A lysine on one of the target's helices stands out at this site: the starting nanobody surrounds it with tyrosines, an asparagine and glutamates. The target is an HPr family phosphocarrier protein from Bacillota, possibly a single domain of it.

Target sequence: MTKKMQLARIEDVKAFVRFAMTRDYDMELSSGRYVVDAKSIMGIFSLDLTRPMVLTAHCDADAELDAAVAPYLYTEE

Starting nanobody (VHH): QVQLQESGGGLVQAGGSLRLSCAVSGISLSILNMYWYRQAPGKQRELVAIILRNGFISYADSAKGRFTISRDNTKNTVYLQMDNLKPEDTAVYYCNAEEGLHEYWGQGTQVTVSS

Folding the sequences together gives this model.
Amino acid sequence: MTKKMQLARIEDVKAFVRFAMTRDYDMELSSGRYVVDAKSIMGIFSLDLTRPMVLTAHCDADAELDAAVAPYLYTEE
Amino acid sequence: QVQLQESGGGLVQAGGSLRLSCAVSGISLSILNMYWYRQAPGKQRELVAIILRNGFISYADSAKGRFTISRDNTKNTVYLQMDNLKPEDTAVYYCNAEEGLHEYWGQGTQVTVSS
């Protein structure tokens, strides 16, 4: 499953990474050509956080994931 | 037992400086990601500064250009140098440490900036 999102503040990064580390399935964040492990705070800080990114979660439906990403969802017109 | 002990808080006039320390015992600083948070009365705790175990440093917008996080692995201590302090910096400041999902918190040190 994929979600378009943005982690604009350093506290958003920390909060999201801690959630991601609790999941048993793989997750990646991508921005342009760059793809990083969503469970790696160092990896995420290598991305351009001023731009939206795509979360790819290798899971079936997960309501906890939906709730955790909700504050960071990015919508463009 | 892992313990984090903050010190260096106090009362200071606007425009002044303080240096906070976070002494870590029971675990090597070299394997920790370290954070400074603050909480003003009636507000949510907010992240101020990050120093990761690989040396990466980042700041909240409110701290950029005025605060400097650093560490000394030989003293097992993290610092927050706070310059050009403003009344809105008044808060309890907490150090926070992470090793994976393991998380440790200090008890906090009060910083009060008078106008």

All structures and outcomes here are computed, so the verdicts reflect predicted interface quality rather than measured affinity. Numbering runs sequentially along each chain, with no antibody scheme.

The lysine is target K14. With target R18 it forms a positive patch facing the binder's CDR3, with M21 and T22 further along the helix. The binder's CDR2 covers a hydrophobic patch made of target I10, I41, M42 and F45. Every swap is in the binder, and each variant is built from and compared with the current lead.

## Variant 1: S58A

Binder S58, in CDR2, only grazes target I10 and F45. Swapping it for alanine is predicted to improve binding, and this variant becomes the current lead.

A58 rests against F45, and elsewhere binder L101 gains contact with target T22. Removing the hydroxyl probably lets this small residue sit more comfortably beside an aromatic ring.

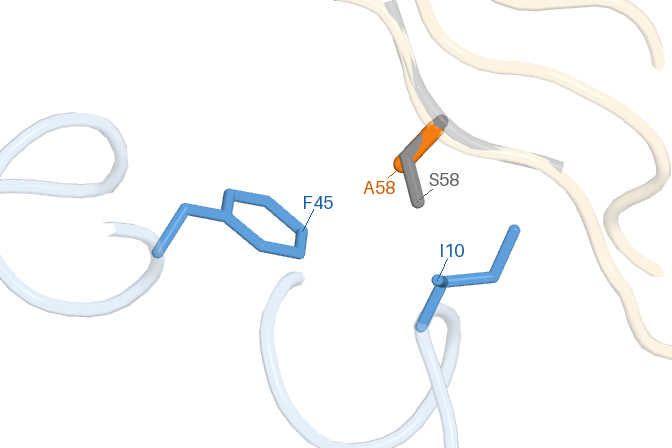
S58A near target I10 and F45, with the old side chain gray, the new one orange and target residues blue. Each close-up shows one of several predicted models, with close polar atoms joined by dashes; only those that persist from model to model count as bonds in the text.

## Variant 2: N54L and E103W

Binder N54 lies against target M42, while E103 in CDR3 forms salt bridges with target K14 and R18. The variant scores far below the current lead and is dropped.

No reliable bound arrangement emerges. Tryptophan cannot replace glutamate's negative charge, which is a plausible cause, but the leucine may also contribute.

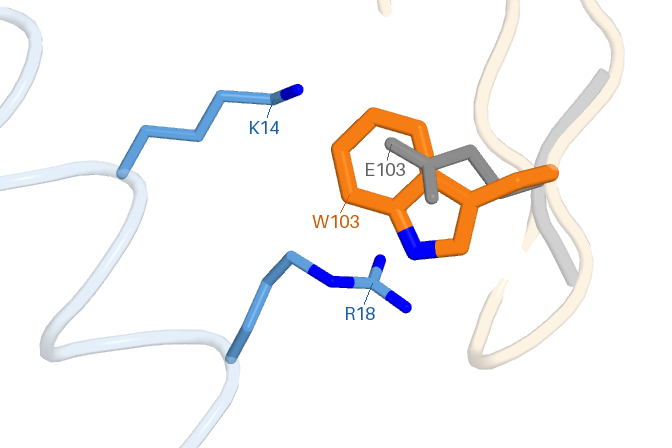
E103W beside target K14 and R18, with the variant laid onto the earlier design's pose.

## Variant 3: L101V

In CDR3, L101 touches target M21 and T22, and its backbone hydrogen-bonds to R18. Valine here is expected to reduce affinity, so leucine stays.

V101 merely brushes M21 and loses the hydrogen bond. Binder A58 also loses contact with target F45, and binder E98 no longer lies against K14. The shorter, beta-branched side chain probably cannot reach the helix while holding the loop in place.

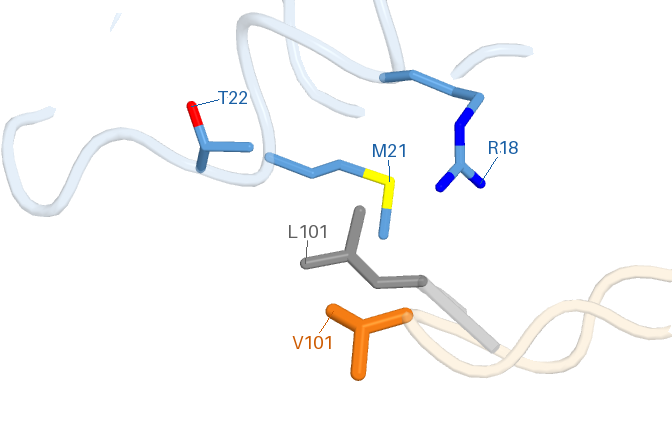
L101V with target R18, M21 and T22.

## Variant 4: I50R, Y59N and L101I

Binder I50 sits against target I10 and F45, Y59 skims I10, and L101 meets R18, M21 and T22. Together the swaps are predicted to impair binding severely, and none is kept.

The complex cannot be modelled with confidence. Arginine at 50 would push a charge into a hydrophobic patch, making it a natural suspect, though the three effects cannot be separated.

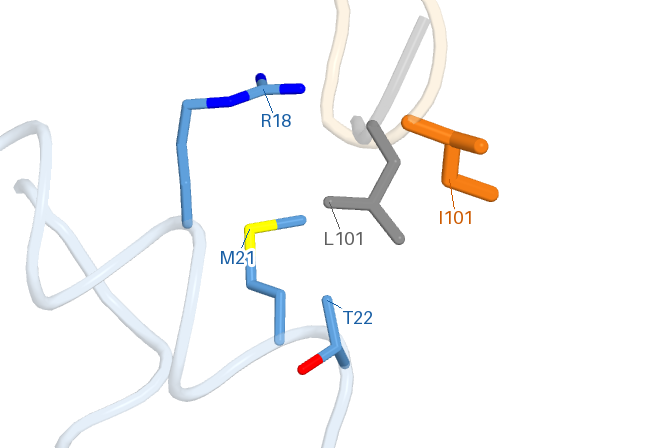
L101I near target R18, M21 and T22, with the variant overlaid on the earlier design's pose.

## Variant 5: F56L, I57T and E98D

Binder F56 contacts target F45, and I57 has no steady partner. E98 lies along target K14 and R18, forming salt bridges with both. This combination is expected to be a stronger binder, and all three swaps enter the current lead.

L56 still meets F45, and T57 remains out of steady contact. D98 keeps only the salt bridge to R18, but the backbone of binder G100 gains a hydrogen bond to that arginine. The shorter acid may help CDR3 settle around R18, although no swap can be credited alone.

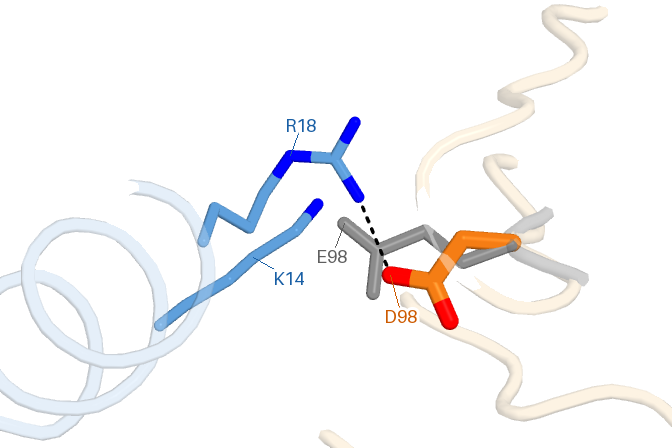
E98D beside target K14 and R18.

## Variant 6: R53T and E99R

In the current lead, binder R53 makes only glancing contact with target M42, and E99 has no steady contact. The pair is expected to enhance affinity and is carried forward.

T53 brushes M42 much as arginine does, and R99 finds no steady partner. The contacts do not explain the gain.

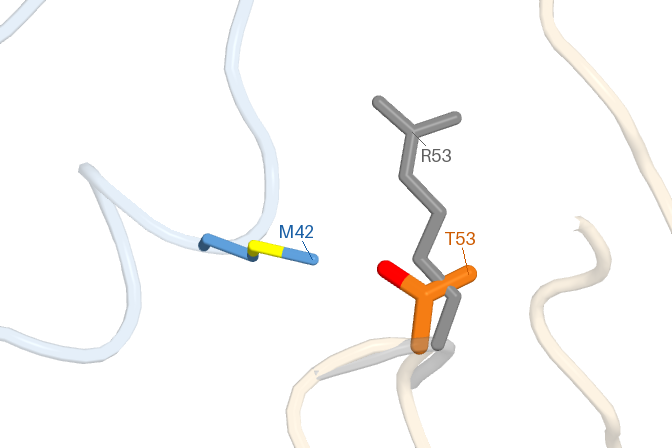
R53T near target M42.

## Variant 7: L56I, D98E and L101M

Binder L56 touches target F45, and D98 pairs with R18. L101 now rests against R18 as well as M21 and T22. The result is expected to be a much weaker binder and is set aside.

E98 regains its salt bridge to K14, but I56 only grazes M42 and F45, and M101 retains just M21. The backbone hydrogen bonds from positions 100 and 101 to R18 both disappear. An added salt bridge apparently cannot offset a looser fit in both loops.

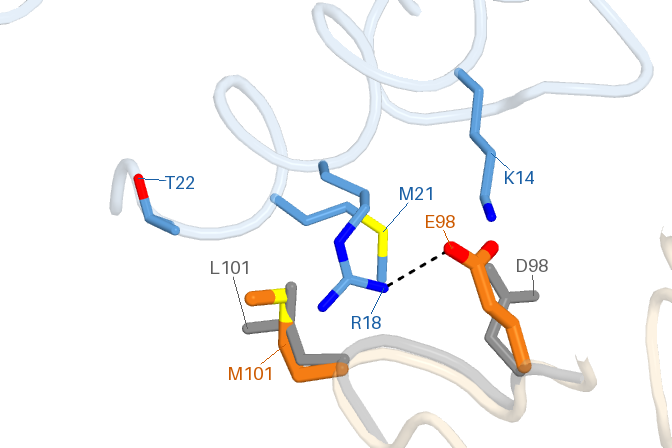
L101M and D98E with target K14, R18, M21 and T22.

## Variant 8: A58Y and L101G

Binder A58 sits against target F45, while L101 spans R18, M21 and T22. These swaps are predicted to impair binding greatly, leaving the current lead unchanged.

Y58 still touches F45, but binder L56 loses that contact and L52 loses target I41. G101 hardly reaches R18 or M21, and the backbone hydrogen bonds to R18 are gone. Tyrosine may crowd CDR2 while glycine leaves CDR3 unsupported, and either could account for the drop.

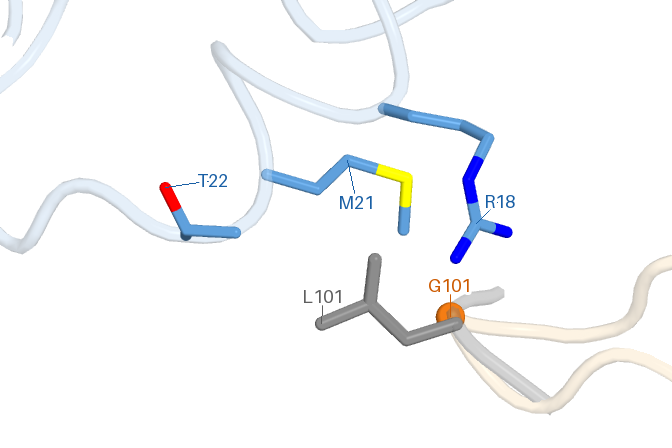
L101G with target R18, M21 and T22.

## Variant 9: Y35L

Binder Y35, in CDR1, lies against target K14. With leucine in its place, the design scores far below the current lead, so tyrosine is retained.

This swap alone leaves the binding mode uncertain. An aromatic ring can support a lysine's long hydrocarbon chain and interact with its positive charge, and leucine probably cannot do both.

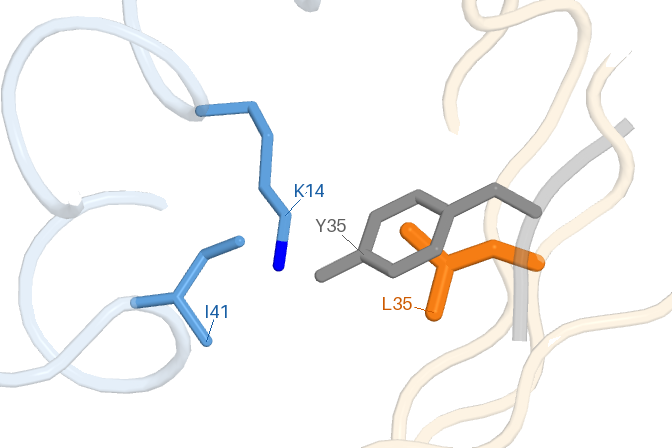
Y35L near target K14 and I41, with both binder side chains shown.

## Variant 10: N96R and L101I

Binder N96 hydrogen-bonds to target K14, and L101 holds its place against R18, M21 and T22. A large reduction in affinity is expected, and neither swap is adopted.

No dependable complex is predicted. Arginine at 96 would replace a hydrogen-bond acceptor with a bulky positive group next to K14. Isoleucine shares valine's beta-branching and may add to the problem, but it is never tested alone at 101.

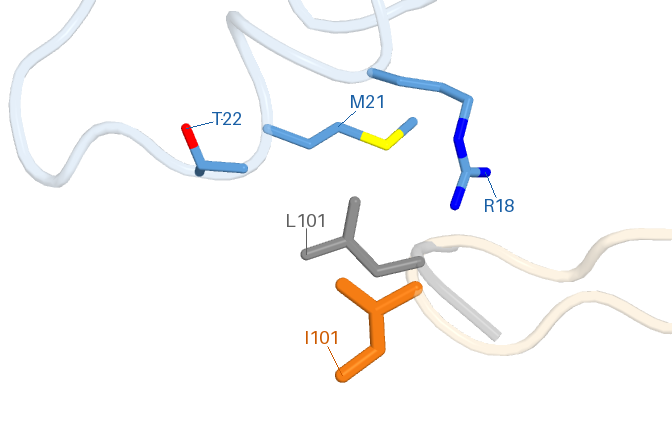
L101I by target R18, M21 and T22, with the variant placed on the earlier design's pose.

## Variant 11: L52F

Binder L52 nestles against target I41 and M42. Phenylalanine here is predicted to impair binding sharply, so the current lead stands.

F52 keeps both contacts and also reaches target F45, while binder L56 loses its contact with F45. The larger ring seems to displace a neighbor, so touching more of the target need not mean a better fit.

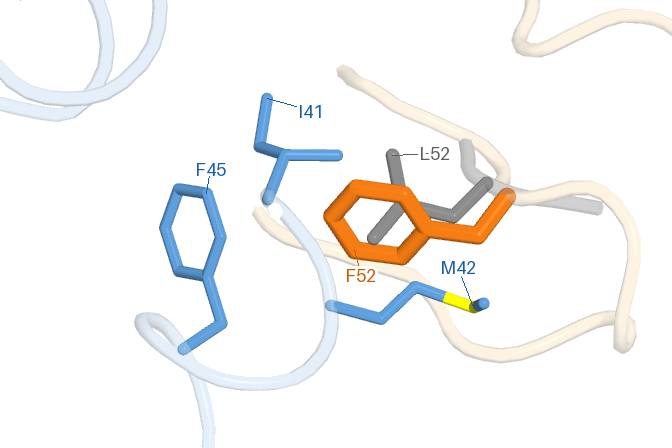
L52F with target I41, M42 and F45.

## Variant 12: N54F

Binder N54 rests on target M42. The phenylalanine variant is expected to be a weaker binder and is not kept.

F54 still contacts M42, while binder L101, across the interface, no longer lies against R18. The local contacts do not explain the decline. Asparagine may suit the CDR2 turn better than a hydrophobic residue, which would also fit the result with N54L in variant 2.

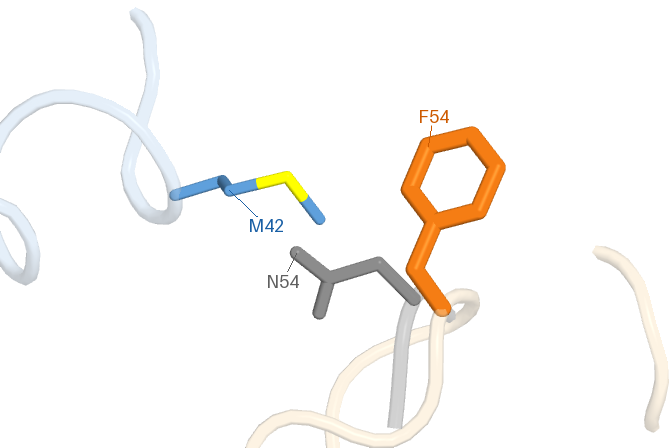
N54F beside target M42.

## Variant 13: A58L, N96S and D98R

Binder A58 touches target F45, N96 hydrogen-bonds to K14, and D98 forms a salt bridge with R18. This set scores far below the current lead and is discarded.

The modelled placement is too uncertain to read contacts from. Arginine at 98 would face a like charge, serine may be too short to reach K14, and leucine may crowd F45. Their shares of the loss are unknown.

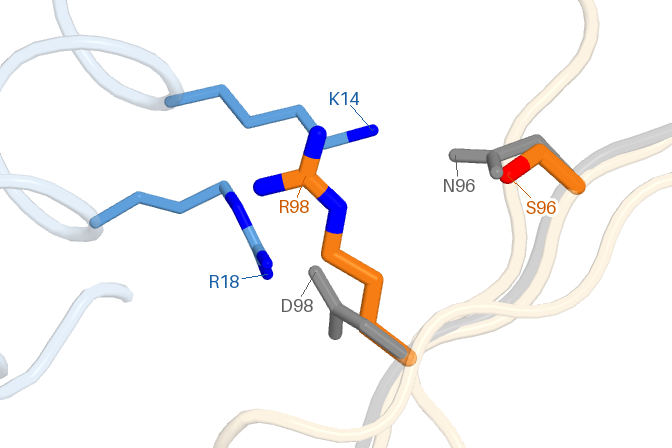
D98R and N96S near target K14 and R18, with the variant laid onto the earlier design's pose.

## Variant 14: Y59W and G100E

Binder Y59 lightly touches target I10, and G100 hydrogen-bonds to R18 through its backbone. The pair is expected to reduce affinity, so both original residues remain.

W59 still only skims I10. E100 preserves the hydrogen bond and adds contact with target M21, so the contacts offer no clear explanation. The loop may prefer glycine's backbone freedom, but tryptophan could equally be responsible.

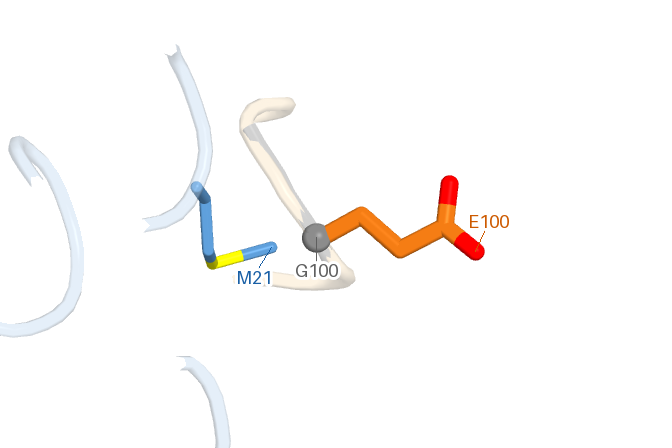
G100E next to target M21.

## Variant 15: L101F

Binder L101 fits against target R18, M21 and T22, with its backbone bonded to R18. Phenylalanine scores below leucine and is not carried forward.

F101 keeps M21 and T22 but loses R18, and the hydrogen bond from binder G100 goes too. Since smaller valine also scores lower, this position probably depends on leucine's particular shape as well as its hydrophobicity.

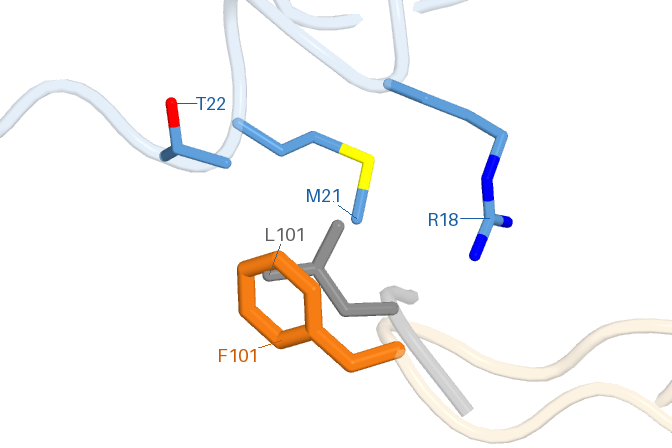
L101F with target R18, M21 and T22.

## Variant 16: T53I and L56F

Binder T53 brushes target M42, and L56 contacts F45. The variant scores about level with the current lead, which stays in place.

I53 has no steady contact, F56 meets F45, and binder L101 no longer rests against R18. Unless the swaps offset each other, position 56 seems to accept either leucine or phenylalanine.

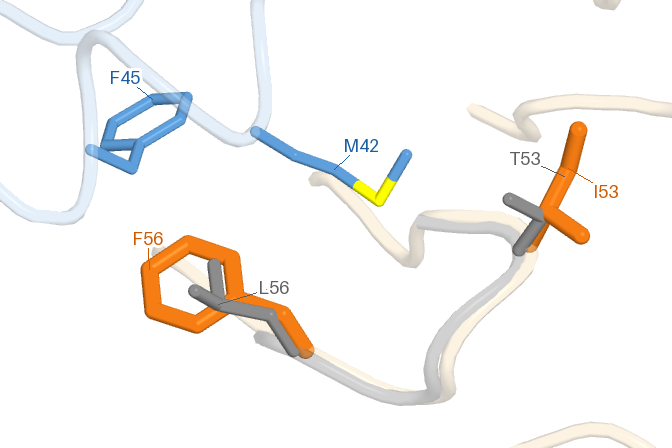
L56F and T53I near target M42 and F45.

## What this target wants

The best design overall is variant 6, carrying R53T, F56L, I57T, S58A, E98D and E99R. It scores far above the starting nanobody, and its predicted interface is confident.

Final sequence: QVQLQESGGGLVQAGGSLRLSCAVSGISLSILNMYWYRQAPGKQRELVAIILTNGLTAYADSAKGRFTISRDNTKNTVYLQMDNLKPEDTAVYYCNADRGLHEYWGQGTQVTVSS

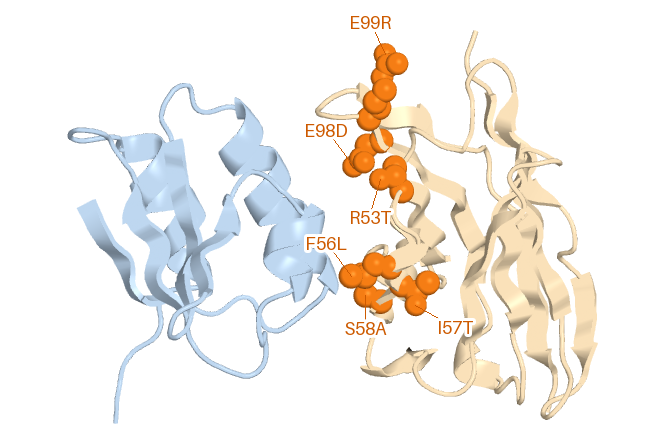
The whole final complex, with the target pale blue, the binder pale orange and side chains that differ from the start as orange spheres.

Around target K14, the predictions favor an aromatic residue at binder position 35, hydrogen-bond partners at Y37 and N96, and an acid at 103 that also reaches R18. Around target R18, they favor a short acid at 98 and backbone hydrogen bonds from G100 and L101, with that leucine extending over M21 and T22.

On the hydrophobic side, they favor moderately sized binder side chains: L47 and I50 by target I10, L52 against I41 and M42, and leucine or phenylalanine at 56 with a small alanine at 58 against F45. Asparagine at 54 is preferred beside M42.

The predictions argue against removing the ring at 35, replacing leucine at 101, or adding bulk at 52 or 54. With less certainty, because those swaps come in combinations, they also disfavor large residues at 58, loss of the acid at 103, and arginine at 50, 96 or 98.